# Reading a Nanobody Interface on a DUF1488 Protein, One Substitution at a Time

A tryptophan sits within the strands of this target site, offering a broad aromatic face to any binder that can cover it. Around it lie charged, polar and nonpolar neighbors. Which side chains suit each spot?

The target is the DUF1488 domain-containing protein from Bosea vaviloviae, and the sequence shown may be one domain of it. The binder is a nanobody, whose three CDR loops and part of its framework face the target. Every structure and every outcome here is computed; no laboratory affinity measurement supports any of them.

Target sequence: MALNFPNPVRSFDAGRSCVSFWGSDASLEITFQIEMDALRKLGSGINDSQAQVLDVFDRNRDTILKAAANAYARHRASYHRLTPADF

Starting binder: QVQLVETGGGLVQAGGSLRLSCAASGNNFRILMMGWFRQAPGKQRELVAAIVNSGELHYADSVKGRFTISRDNTKGSVYLQMNSLKPEDTAVYYCAAFVSPIDYPAAMYWGRGTQVTVSS

The predicted pose of the binder on its target:
């Protein structure tokens, strides 16, 4: 697996109802967006507040990064959307 | 598309200070994060500091306490105040923006870079 995540940066994208982050494959940045529905599957009680959403992301970061790496391993694209089916 | 222009690099003695500036221009996008990466000769590019759209700050451990990132939302600009500079801070510093265009997936955009050289 060549993809790594050397920093914890992630961003709530209200316009797309997702949390966005990236990984690195050598000199390439690979973008990931995890859907709100996937985050709700990982953590209950989210009411769409940015703080609660990011908290669920952070508490489940290892699981989310593993799903991201699996998605990239299946299809080496520069962008991946993570859905509930990926968890 | 977004364009990023860095200024403020240069040569400085160890213990000195520099302030880097980056202006983002363009339309039809939201900025999710702006920040600074650096790449020294023979090394991989690394995150130095970032400010996400929520206002949350991130710093590399090697620069915590010495560097401060700030943002001017009125100008669409991000700044890096670099104090107590060390020779190991010598690198090309790149402004970066993680953006969400209206019609396209989010992606990272890069400036051309500005050289920072810290002499002993």
């Amino acid at each position: 697996m060549a993809l790594n995540f050397p920093n914890p940066v992630r961003s709530f994208d209200a316009g797309r109802s997702c949390v966005s982050f990236w990984g690195s494959d050598a000199s390439l940045e690979i973008t990931f967006q995890i859907e709100m529905d996937a985050l709700r599957k990982l953590g209950s009680g989210i009411n769409d507040s940015q703080a609660q959403v990011l908290d669920v992301f952070d508490r489940n970061r290892d699981t989310i990064l593993k799903a991201a790496a699996n998605a990239y391993a299946r299809h080496r694209a520069s962008y991946h959307r993570l859905t509930p089916a990926d968890f | 598309q977004v364009q990023l222009v860095e200024t403020g690099g240069g040569l400085v003695q160890a213990g000195g200070s520099l302030r880097l500036s980056c202006a983002a221009s363009g339309n039809n996008f939201r900025i999710l994060m702006m920040g600074w990466f650096r790449q020294a000769p023979g090394k991989q590019r690394e995150l130095v500091a970032a400010i996400v759209n929520s206002g949350e700050l991130h710093y590399a451990d090697s620069v915590k306490g010495r560097f401060t990132i700030s943002r001017d939302n009125t100008k669409g600009s991000v700044y890096l105040q670099m104090n107590s500079l060390k020779p190991e801070d010598t690198a090309v510093y790149y402004c970066a923006a993680f953006v969400s265009p209206i019609d396209y997936p989010a992606a990272m955009y890069w400036g051309r870079g500005t050289q920072v050289t810290v002499s002993s």

Numbering runs sequentially along each chain. The tryptophan is target Trp22. Each candidate is compared with the baseline, the best design so far.

## 1. Serine 54 to asparagine

Is this binder improved by changing serine 54 to asparagine? It appears so: binding is predicted to be better, and the candidate becomes the baseline.

Residue 54 is in CDR2, at the edge of the interface. Serine only grazes target Gln50; asparagine grazes both Gln50 and Leu54. The longer polar side chain may simply reach a little more of the target. The gain is thin, though, and binder His58 gives up its packing on target Pro8.

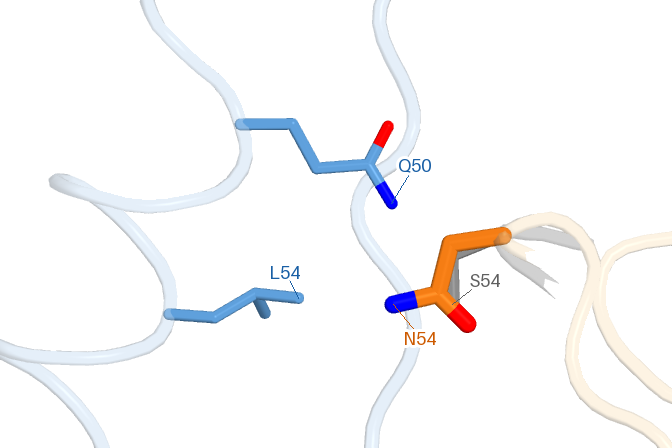
Serine 54 to asparagine, with the old side chain in gray, the new one in orange, and target residues Gln50 and Leu54 in blue. Here and below, any dashes link polar atoms that lie close in one sampled model; the text follows the consensus of the predictions, so the two can differ.

## 2. Phenylalanine 98 to tyrosine

Please excuse the basic question, but what does phenylalanine 98 to tyrosine do to affinity for the target? It is predicted to reduce it greatly, so the baseline stays.

Phenylalanine 98, in CDR3, packs against target Ser20, Phe21, Trp22 and Thr31. Tyrosine keeps the ring and adds a hydroxyl, yet the model cannot place this candidate reliably on the target. The added polar group may be unwelcome in a mostly nonpolar contact, but without a dependable placement that stays a guess.

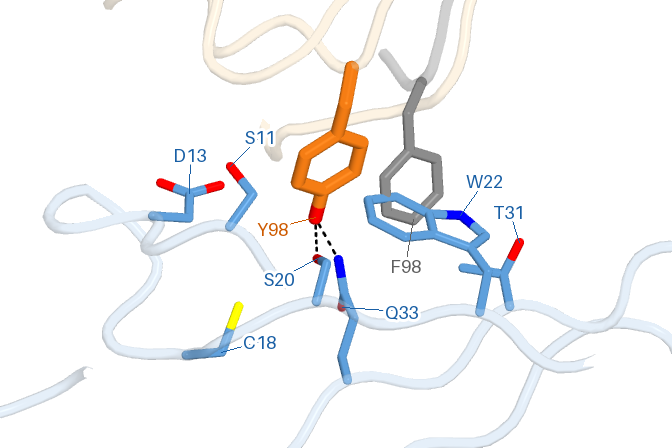
Phenylalanine 98 to tyrosine, drawn with target residues Ser20, Trp22 and Thr31 among others.

## 3. Leucine 32 to tyrosine, with aspartate 103 to leucine

Explain how leucine 32 to tyrosine and aspartate 103 to leucine, made together, change binding to the target. They are predicted to erode it severely, and the baseline is kept.

Leucine 32, in CDR1, packs on target Ser11 and Asp13, while its backbone hydrogen-bonds to Ser11. Aspartate 103, in CDR3, only brushes target Arg16. The altered binder has no trustworthy placement, so its new contacts cannot be read. Nor can this pair alone say which substitution does the harm.

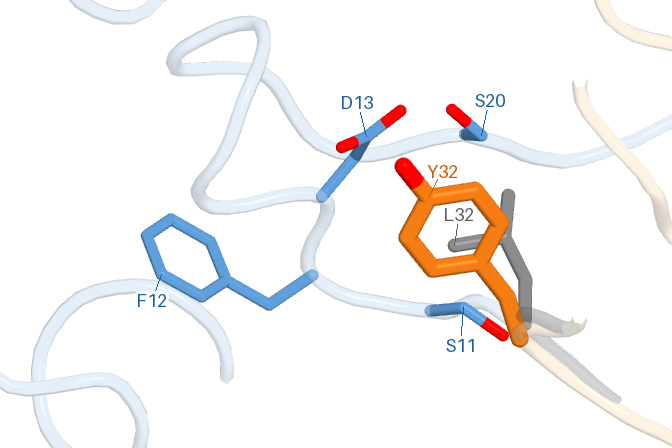
Leucine 32 to tyrosine, laid onto the earlier design's pose, near target residues Ser11, Phe12, Asp13 and Ser20.

## 4. Asparagine 53 to leucine, with methionine 108 to phenylalanine

For my report I need a short answer, if you would be so kind: what is the expected effect of asparagine 53 to leucine plus methionine 108 to phenylalanine on binding? They are expected to diminish it greatly; the baseline does not move.

Asparagine 53, in CDR2, uses its side chain to hydrogen-bond to the backbone of target Phe12. Leucine cannot make that bond, which may matter here. Methionine 108, in CDR3, packs on target Trp22. The model finds no dependable placement for the pair, so the blame stays shared.

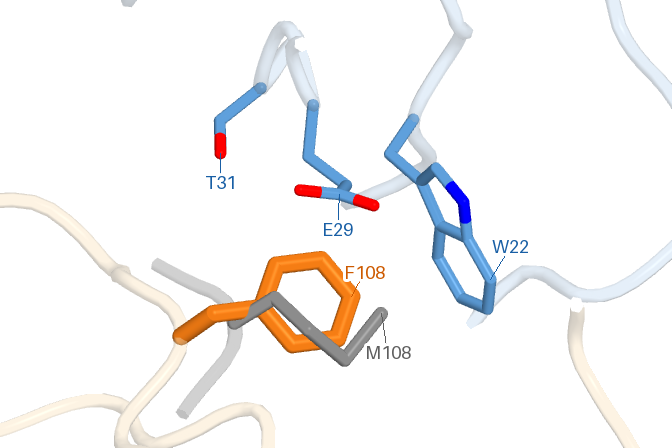
Methionine 108 to phenylalanine, shown with target residues Trp22, Glu29 and Thr31.

## 5. Leucine 32 to tyrosine

What happens to binding of the target when the binder carries leucine 32 to tyrosine alone? Binding probably deteriorates a great deal, by prediction, and the baseline remains.

This isolates one half of an earlier pair: tyrosine 32 is enough for a large predicted loss. Leucine's packing on target Ser11 and Asp13 has no visible replacement, because the model again settles on no reliable placement. Tyrosine is larger than leucine and may crowd this spot.

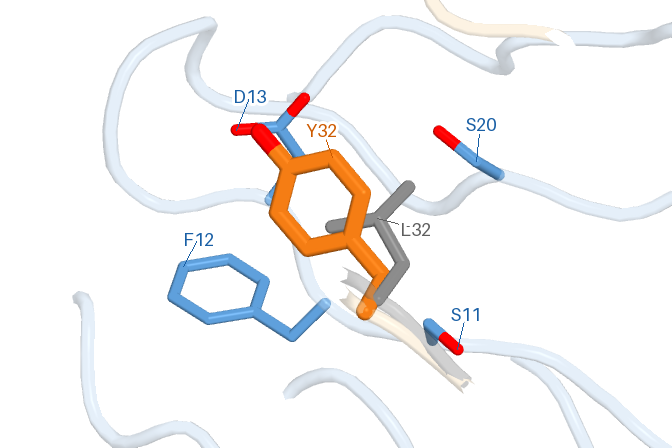
Leucine 32 to tyrosine as a single change, laid onto the earlier design's pose, near target residues Ser11, Phe12, Asp13 and Ser20.

## 6. Proline 105 to isoleucine

True or false: with proline 105 to isoleucine, the binder is no longer predicted to bind the target as well as the baseline. True; it is predicted to bind far less well, and the baseline holds.

Proline 105, in CDR3, packs on target Tyr79. Isoleucine is also nonpolar, so loss of greasy character does not account for the result. With no dependable placement for the candidate, the contacts leave the cause open.

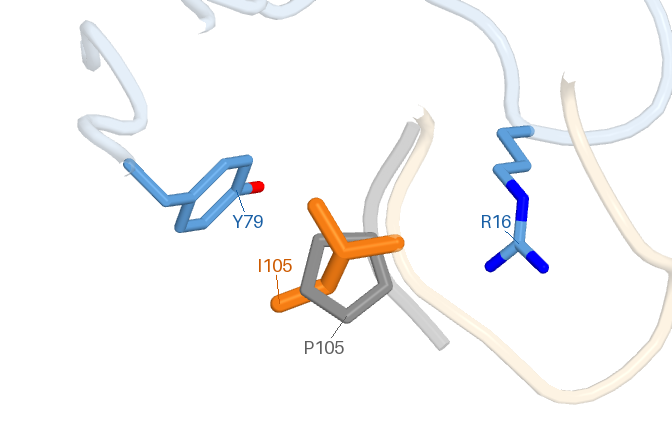
Proline 105 to isoleucine, with target residues Arg16 and Tyr79.

## 7. Phenylalanine 98 to arginine

Is this binder improved by changing phenylalanine 98 to arginine? It appears not; predicted binding is about the same, and the baseline is retained.

Arginine 98 still packs on target Trp22, and it adds a salt bridge to Glu29 and a hydrogen bond to Thr31. But phenylalanine's packing on Ser20 and Phe21 goes, and binder Arg45 loses its own salt bridge to that same Glu29. The new charge pairing probably just offsets what is given up.

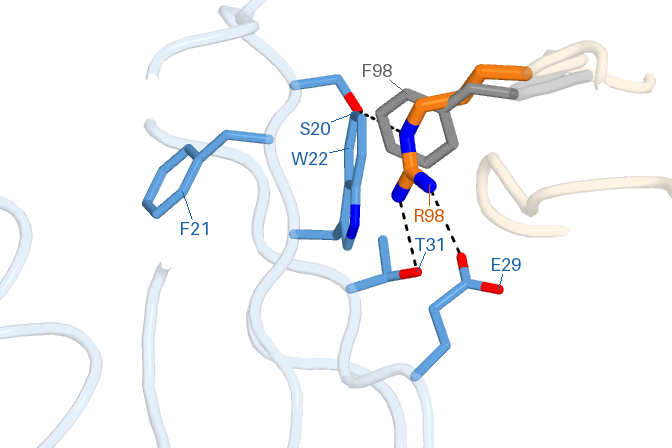
Phenylalanine 98 to arginine, among target residues Ser20, Phe21, Trp22, Glu29 and Thr31.

## 8. Tyrosine 104 to glycine, with methionine 108 to phenylalanine

Please excuse another basic question, but what do tyrosine 104 to glycine and methionine 108 to phenylalanine do to affinity for the target? Together they are predicted to raise it, and the candidate becomes the baseline.

Both residues are in CDR3. Position 104 touches target Arg16 through a backbone hydrogen bond, which glycine keeps, so the tyrosine side chain was adding no clear contact. Phenylalanine 108 packs on target Trp22 and also on Glu29; an aromatic ring plausibly suits the tryptophan. The two effects are not separated, but phenylalanine 108 is evidently tolerable in this setting.

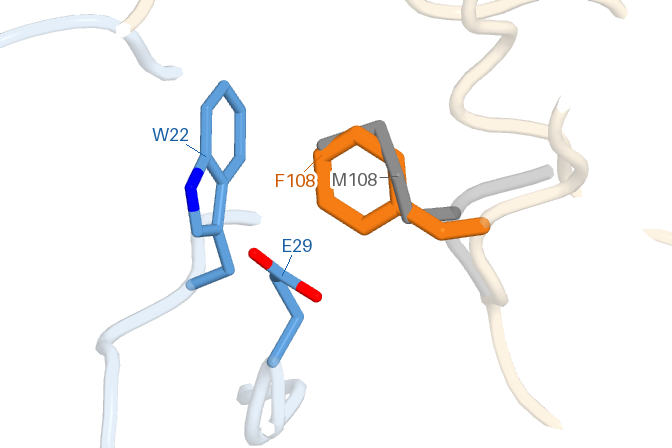
Methionine 108 to phenylalanine, with target residues Trp22 and Glu29.

## 9. Serine 100 to tyrosine

Explain how serine 100 to tyrosine changes binding to the target. It is predicted to erode binding badly; the baseline stands.

Serine 100, in CDR3, hydrogen-bonds to target Asp13. Tyrosine also has a hydroxyl, but on a much larger side chain, and the model cannot place the candidate with confidence. Lack of room is a reasonable suspicion.

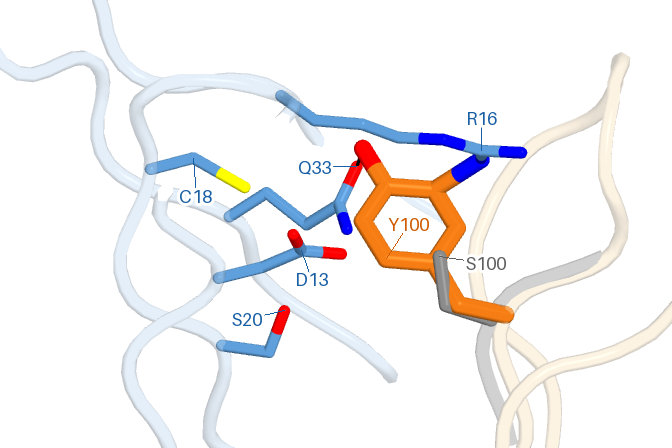
Serine 100 to tyrosine, near target residues Asp13, Arg16, Ser20 and Gln33 among others.

## 10. Alanine 106 to proline

For my report I again need a short answer, if you would be so kind: what is the expected effect of alanine 106 to proline on binding? It is expected to enhance binding, and proline 106 joins the baseline.

Alanine 106, in CDR3, packs on target Gln33 and hydrogen-bonds to Thr31 through its backbone. Proline keeps both contacts and adds packing on Tyr79. Its larger nonpolar surface probably helps.

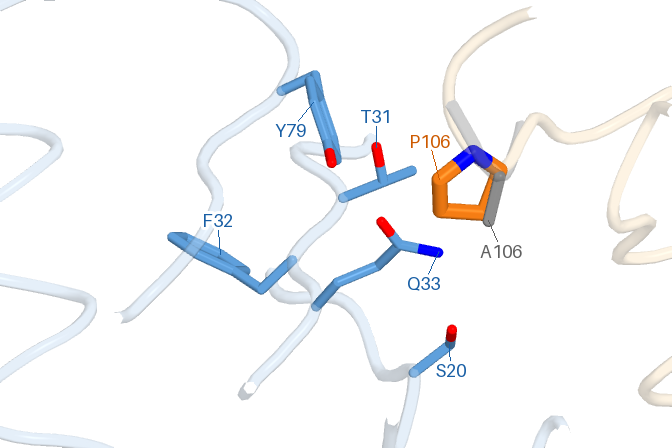
Alanine 106 to proline, with target residues Ser20, Thr31, Phe32, Gln33 and Tyr79.

## 11. Arginine 30 to glutamate, with phenylalanine 108 to serine

What happens to binding of the target when the binder carries arginine 30 to glutamate and phenylalanine 108 to serine? Binding probably deteriorates greatly, by prediction, so neither is adopted.

Arginine 30, in CDR1, forms a salt bridge with target Asp13; glutamate puts a second negative charge beside it. Serine 108 makes no steady contact where phenylalanine packed on Trp22 and Glu29. Either loss could plausibly hurt, and the pair does not divide the blame.

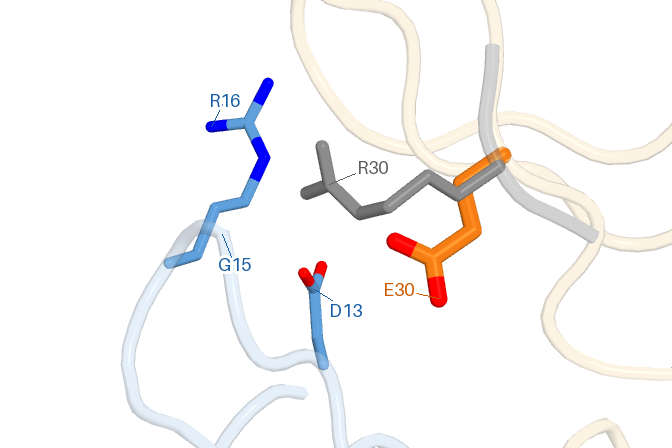
Arginine 30 to glutamate, with target residues Asp13, Gly15 and Arg16.

## 12. Glycine 104 to asparagine

True or false: with glycine 104 to asparagine, the binder is no longer predicted to bind the target as well as the baseline. True, it is predicted to bind less well, and glycine stays.

The backbone hydrogen bond to target Arg16 survives, and binder Ser100 even gains a hydrogen bond to that arginine. The contacts therefore do not explain the loss.

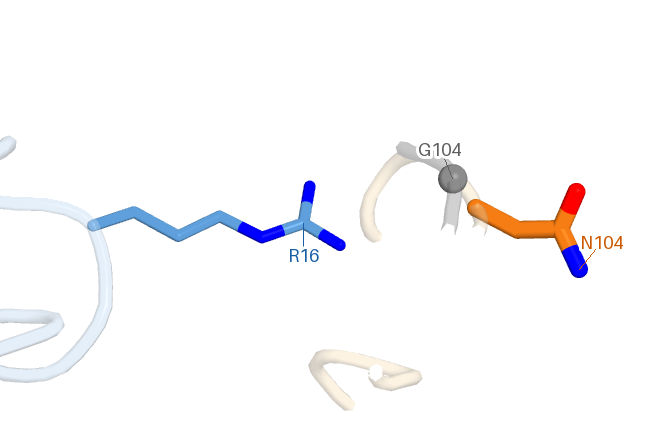
Glycine 104 to asparagine, beside target residue Arg16.

## 13. Methionine 34 to arginine, with isoleucine 102 to proline

Is this binder improved by methionine 34 to arginine and isoleucine 102 to proline together? It appears so: predicted binding is better, and both enter the baseline.

Residue 34, in CDR1, has no steady target contact before or after. Residue 102, in CDR3, gives up a backbone hydrogen bond to target Arg16 and merely skims it as proline. Meanwhile binder Phe37, in the framework, now packs on Trp22. That may contribute, but the contacts do not show which substitution matters.

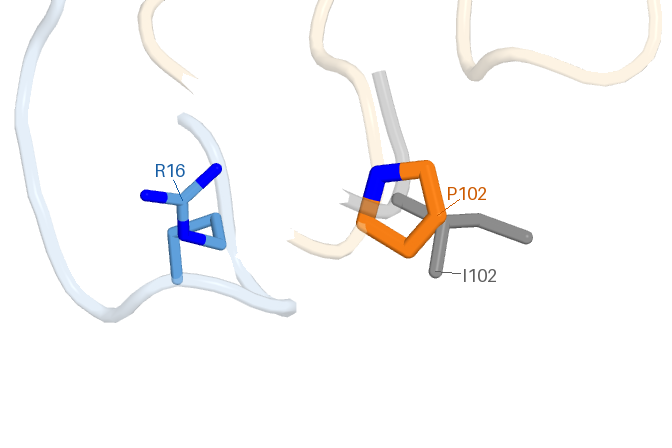
Isoleucine 102 to proline, beside target residue Arg16.

## 14. Asparagine 54 to tyrosine

Forgive one more basic question, but what does asparagine 54 to tyrosine do to affinity for the target? It is predicted to reduce it, and asparagine remains in the baseline.

Asparagine 54 lightly touches target Gln50 and Leu54; tyrosine keeps only the slight touch on Gln50. The bigger side chain seemingly finds no better footing, although binder Asn53 gains a hydrogen bond to Ser11.

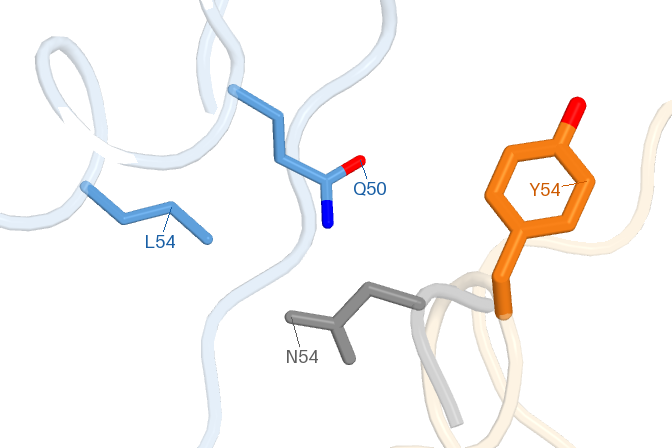
Asparagine 54 to tyrosine, with target residues Gln50 and Leu54.

## 15. Leucine 32 to lysine

Explain how leucine 32 to lysine changes binding to the target. It is predicted to erode binding severely, leaving the baseline in place.

Lysine gains a salt bridge to target Asp13 but loses both the packing on Ser11 and the backbone hydrogen bond to it. Elsewhere, Phe37 leaves Trp22, Asn53 drops its bond to the Phe12 backbone, and Phe98 leaves Phe21. One new charge pair probably cannot repay all that.

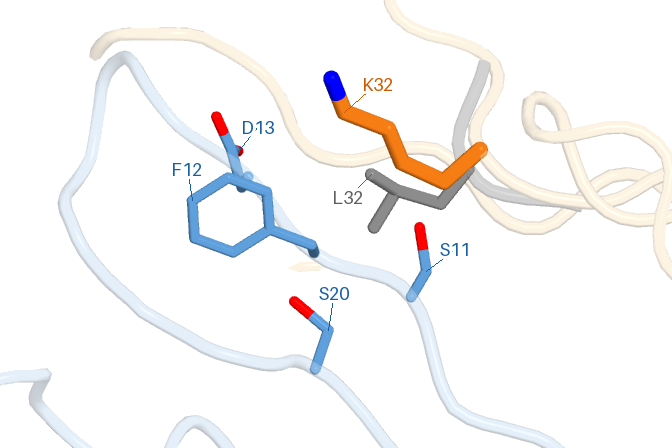
Leucine 32 to lysine, near target residues Ser11, Phe12, Asp13 and Ser20.

## 16. Phenylalanine 98 to leucine, with proline 106 to glycine

For a short line in my report, if you would be so kind: what is the expected effect of phenylalanine 98 to leucine plus proline 106 to glycine on binding? They are expected to diminish it, and the baseline is unchanged.

Leucine 98 only grazes target Ser20, Trp22 and Thr31, and loses Phe21. Glycine 106 keeps the backbone hydrogen bond to Thr31 but not proline's packing on Ser20, Gln33 and Tyr79. Reduced nonpolar surface is a likely reason, though the shares are unknown.

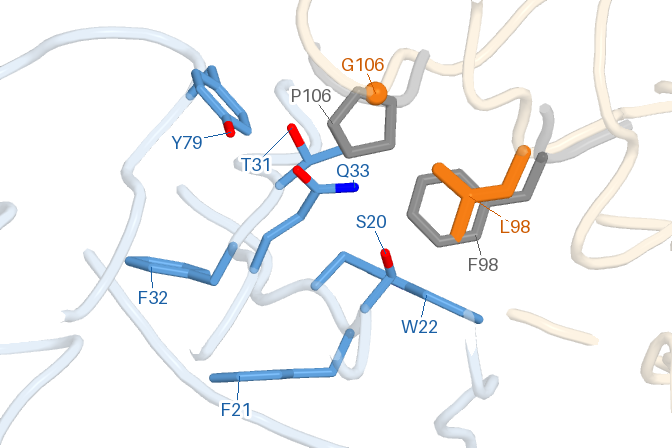
Phenylalanine 98 to leucine and proline 106 to glycine, with target residues Ser20, Phe21, Trp22, Thr31, Gln33 and Tyr79 among those drawn.

## 17. Valine 52 to serine

What happens to binding of the target when the binder carries valine 52 to serine? Binding probably deteriorates, by prediction, and valine is kept.

Valine 52, in CDR2, packs on target Ser11, whereas the smaller, more polar serine scarcely meets it. Firmer packing of Asn54 on Gln50 does not seem to compensate.

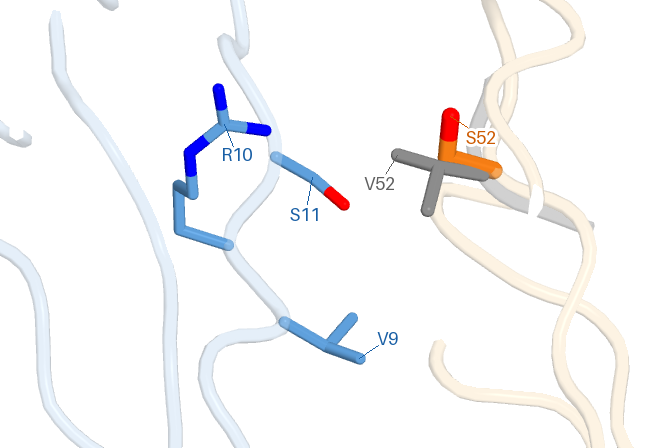
Valine 52 to serine, with target residues Val9, Arg10 and Ser11.

## 18. Asparagine 53 to serine, with proline 102 to aspartate

True or false: with asparagine 53 to serine and proline 102 to aspartate, the binder is no longer predicted to bind the target as well as the baseline. True, it is predicted to bind less well; neither is carried forward.

Serine 53 swaps the hydrogen bond to the Phe12 backbone for one to target Ser11. Aspartate 102 regains a backbone hydrogen bond to Arg16. The shorter serine may be a poorer fit, but the contacts do not settle the matter.

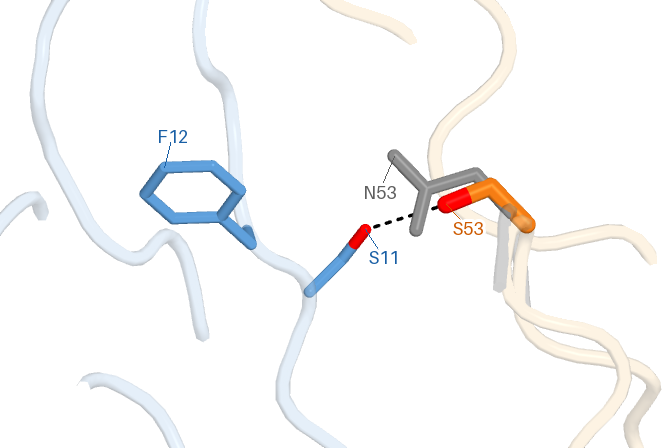
Asparagine 53 to serine, with target residues Ser11 and Phe12.

## 19. Methionine 33 to tryptophan

Is this binder improved by changing methionine 33 to tryptophan? It appears not; binding is predicted to worsen greatly, and methionine stays.

Tryptophan 33, in CDR1, still packs on target Trp22. Its neighbors suffer: Phe98 loses its packing on Phe21 and Trp22, and Leu32 loses Ser11. The larger side chain probably pushes them aside.

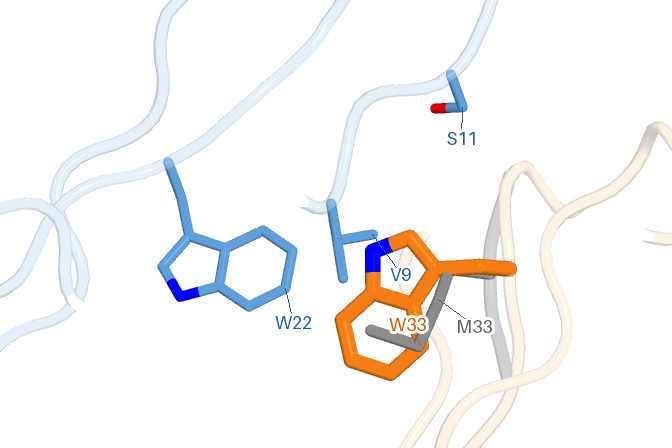
Methionine 33 to tryptophan, with target residues Val9, Ser11 and Trp22.

## What this target wants from a binder

The best design overall is the baseline set by candidate 13, predicted to bind far better than the start. It carries asparagine 54, glycine 104, phenylalanine 108, proline 106, arginine 34 and proline 102.

Final binder: QVQLVETGGGLVQAGGSLRLSCAASGNNFRILMRGWFRQAPGKQRELVAAIVNNGELHYADSVKGRFTISRDNTKGSVYLQMNSLKPEDTAVYYCAAFVSPPDGPPAFYWGRGTQVTVSS

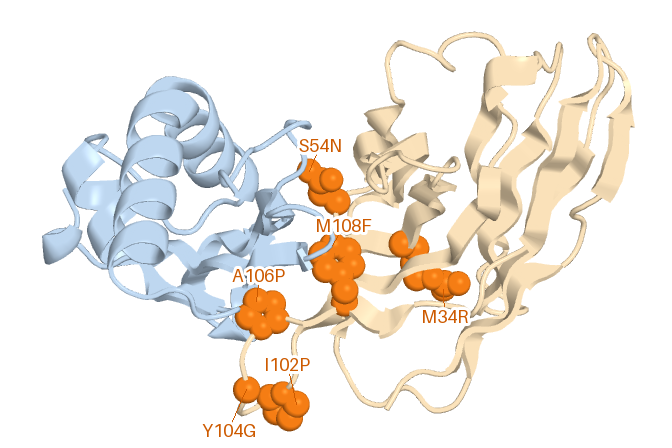
The whole final complex, with the target in pale blue, the binder in pale orange, and side chains that differ from the start as orange spheres.

The predictions favor covering target Trp22 with fitted nonpolar side chains: methionine at 33 and phenylalanine at 98 and 108. More bulk is not automatically better, as tryptophan 33 shows. At 98, arginine merely matches phenylalanine in an earlier baseline, while tyrosine fares far worse.

Beside target Ser11 and Asp13, they favor leucine at 32 and valine at 52; tyrosine or lysine at 32 is best avoided. Serine suits 100, where tyrosine does not. Arginine 30 pairs with Asp13, and reversing its charge looks unwise, though that was tried only alongside another change. Asparagine 53 also looks worth keeping, with the same caution.

Near target Tyr79, prolines at 105 and 106 are favored. Glycine at 104 is preferred to asparagine, for reasons the contacts do not reveal. At the CDR2 edge, asparagine 54 is favored over serine and tyrosine. The benefits of arginine 34 and proline 102 remain unseparated.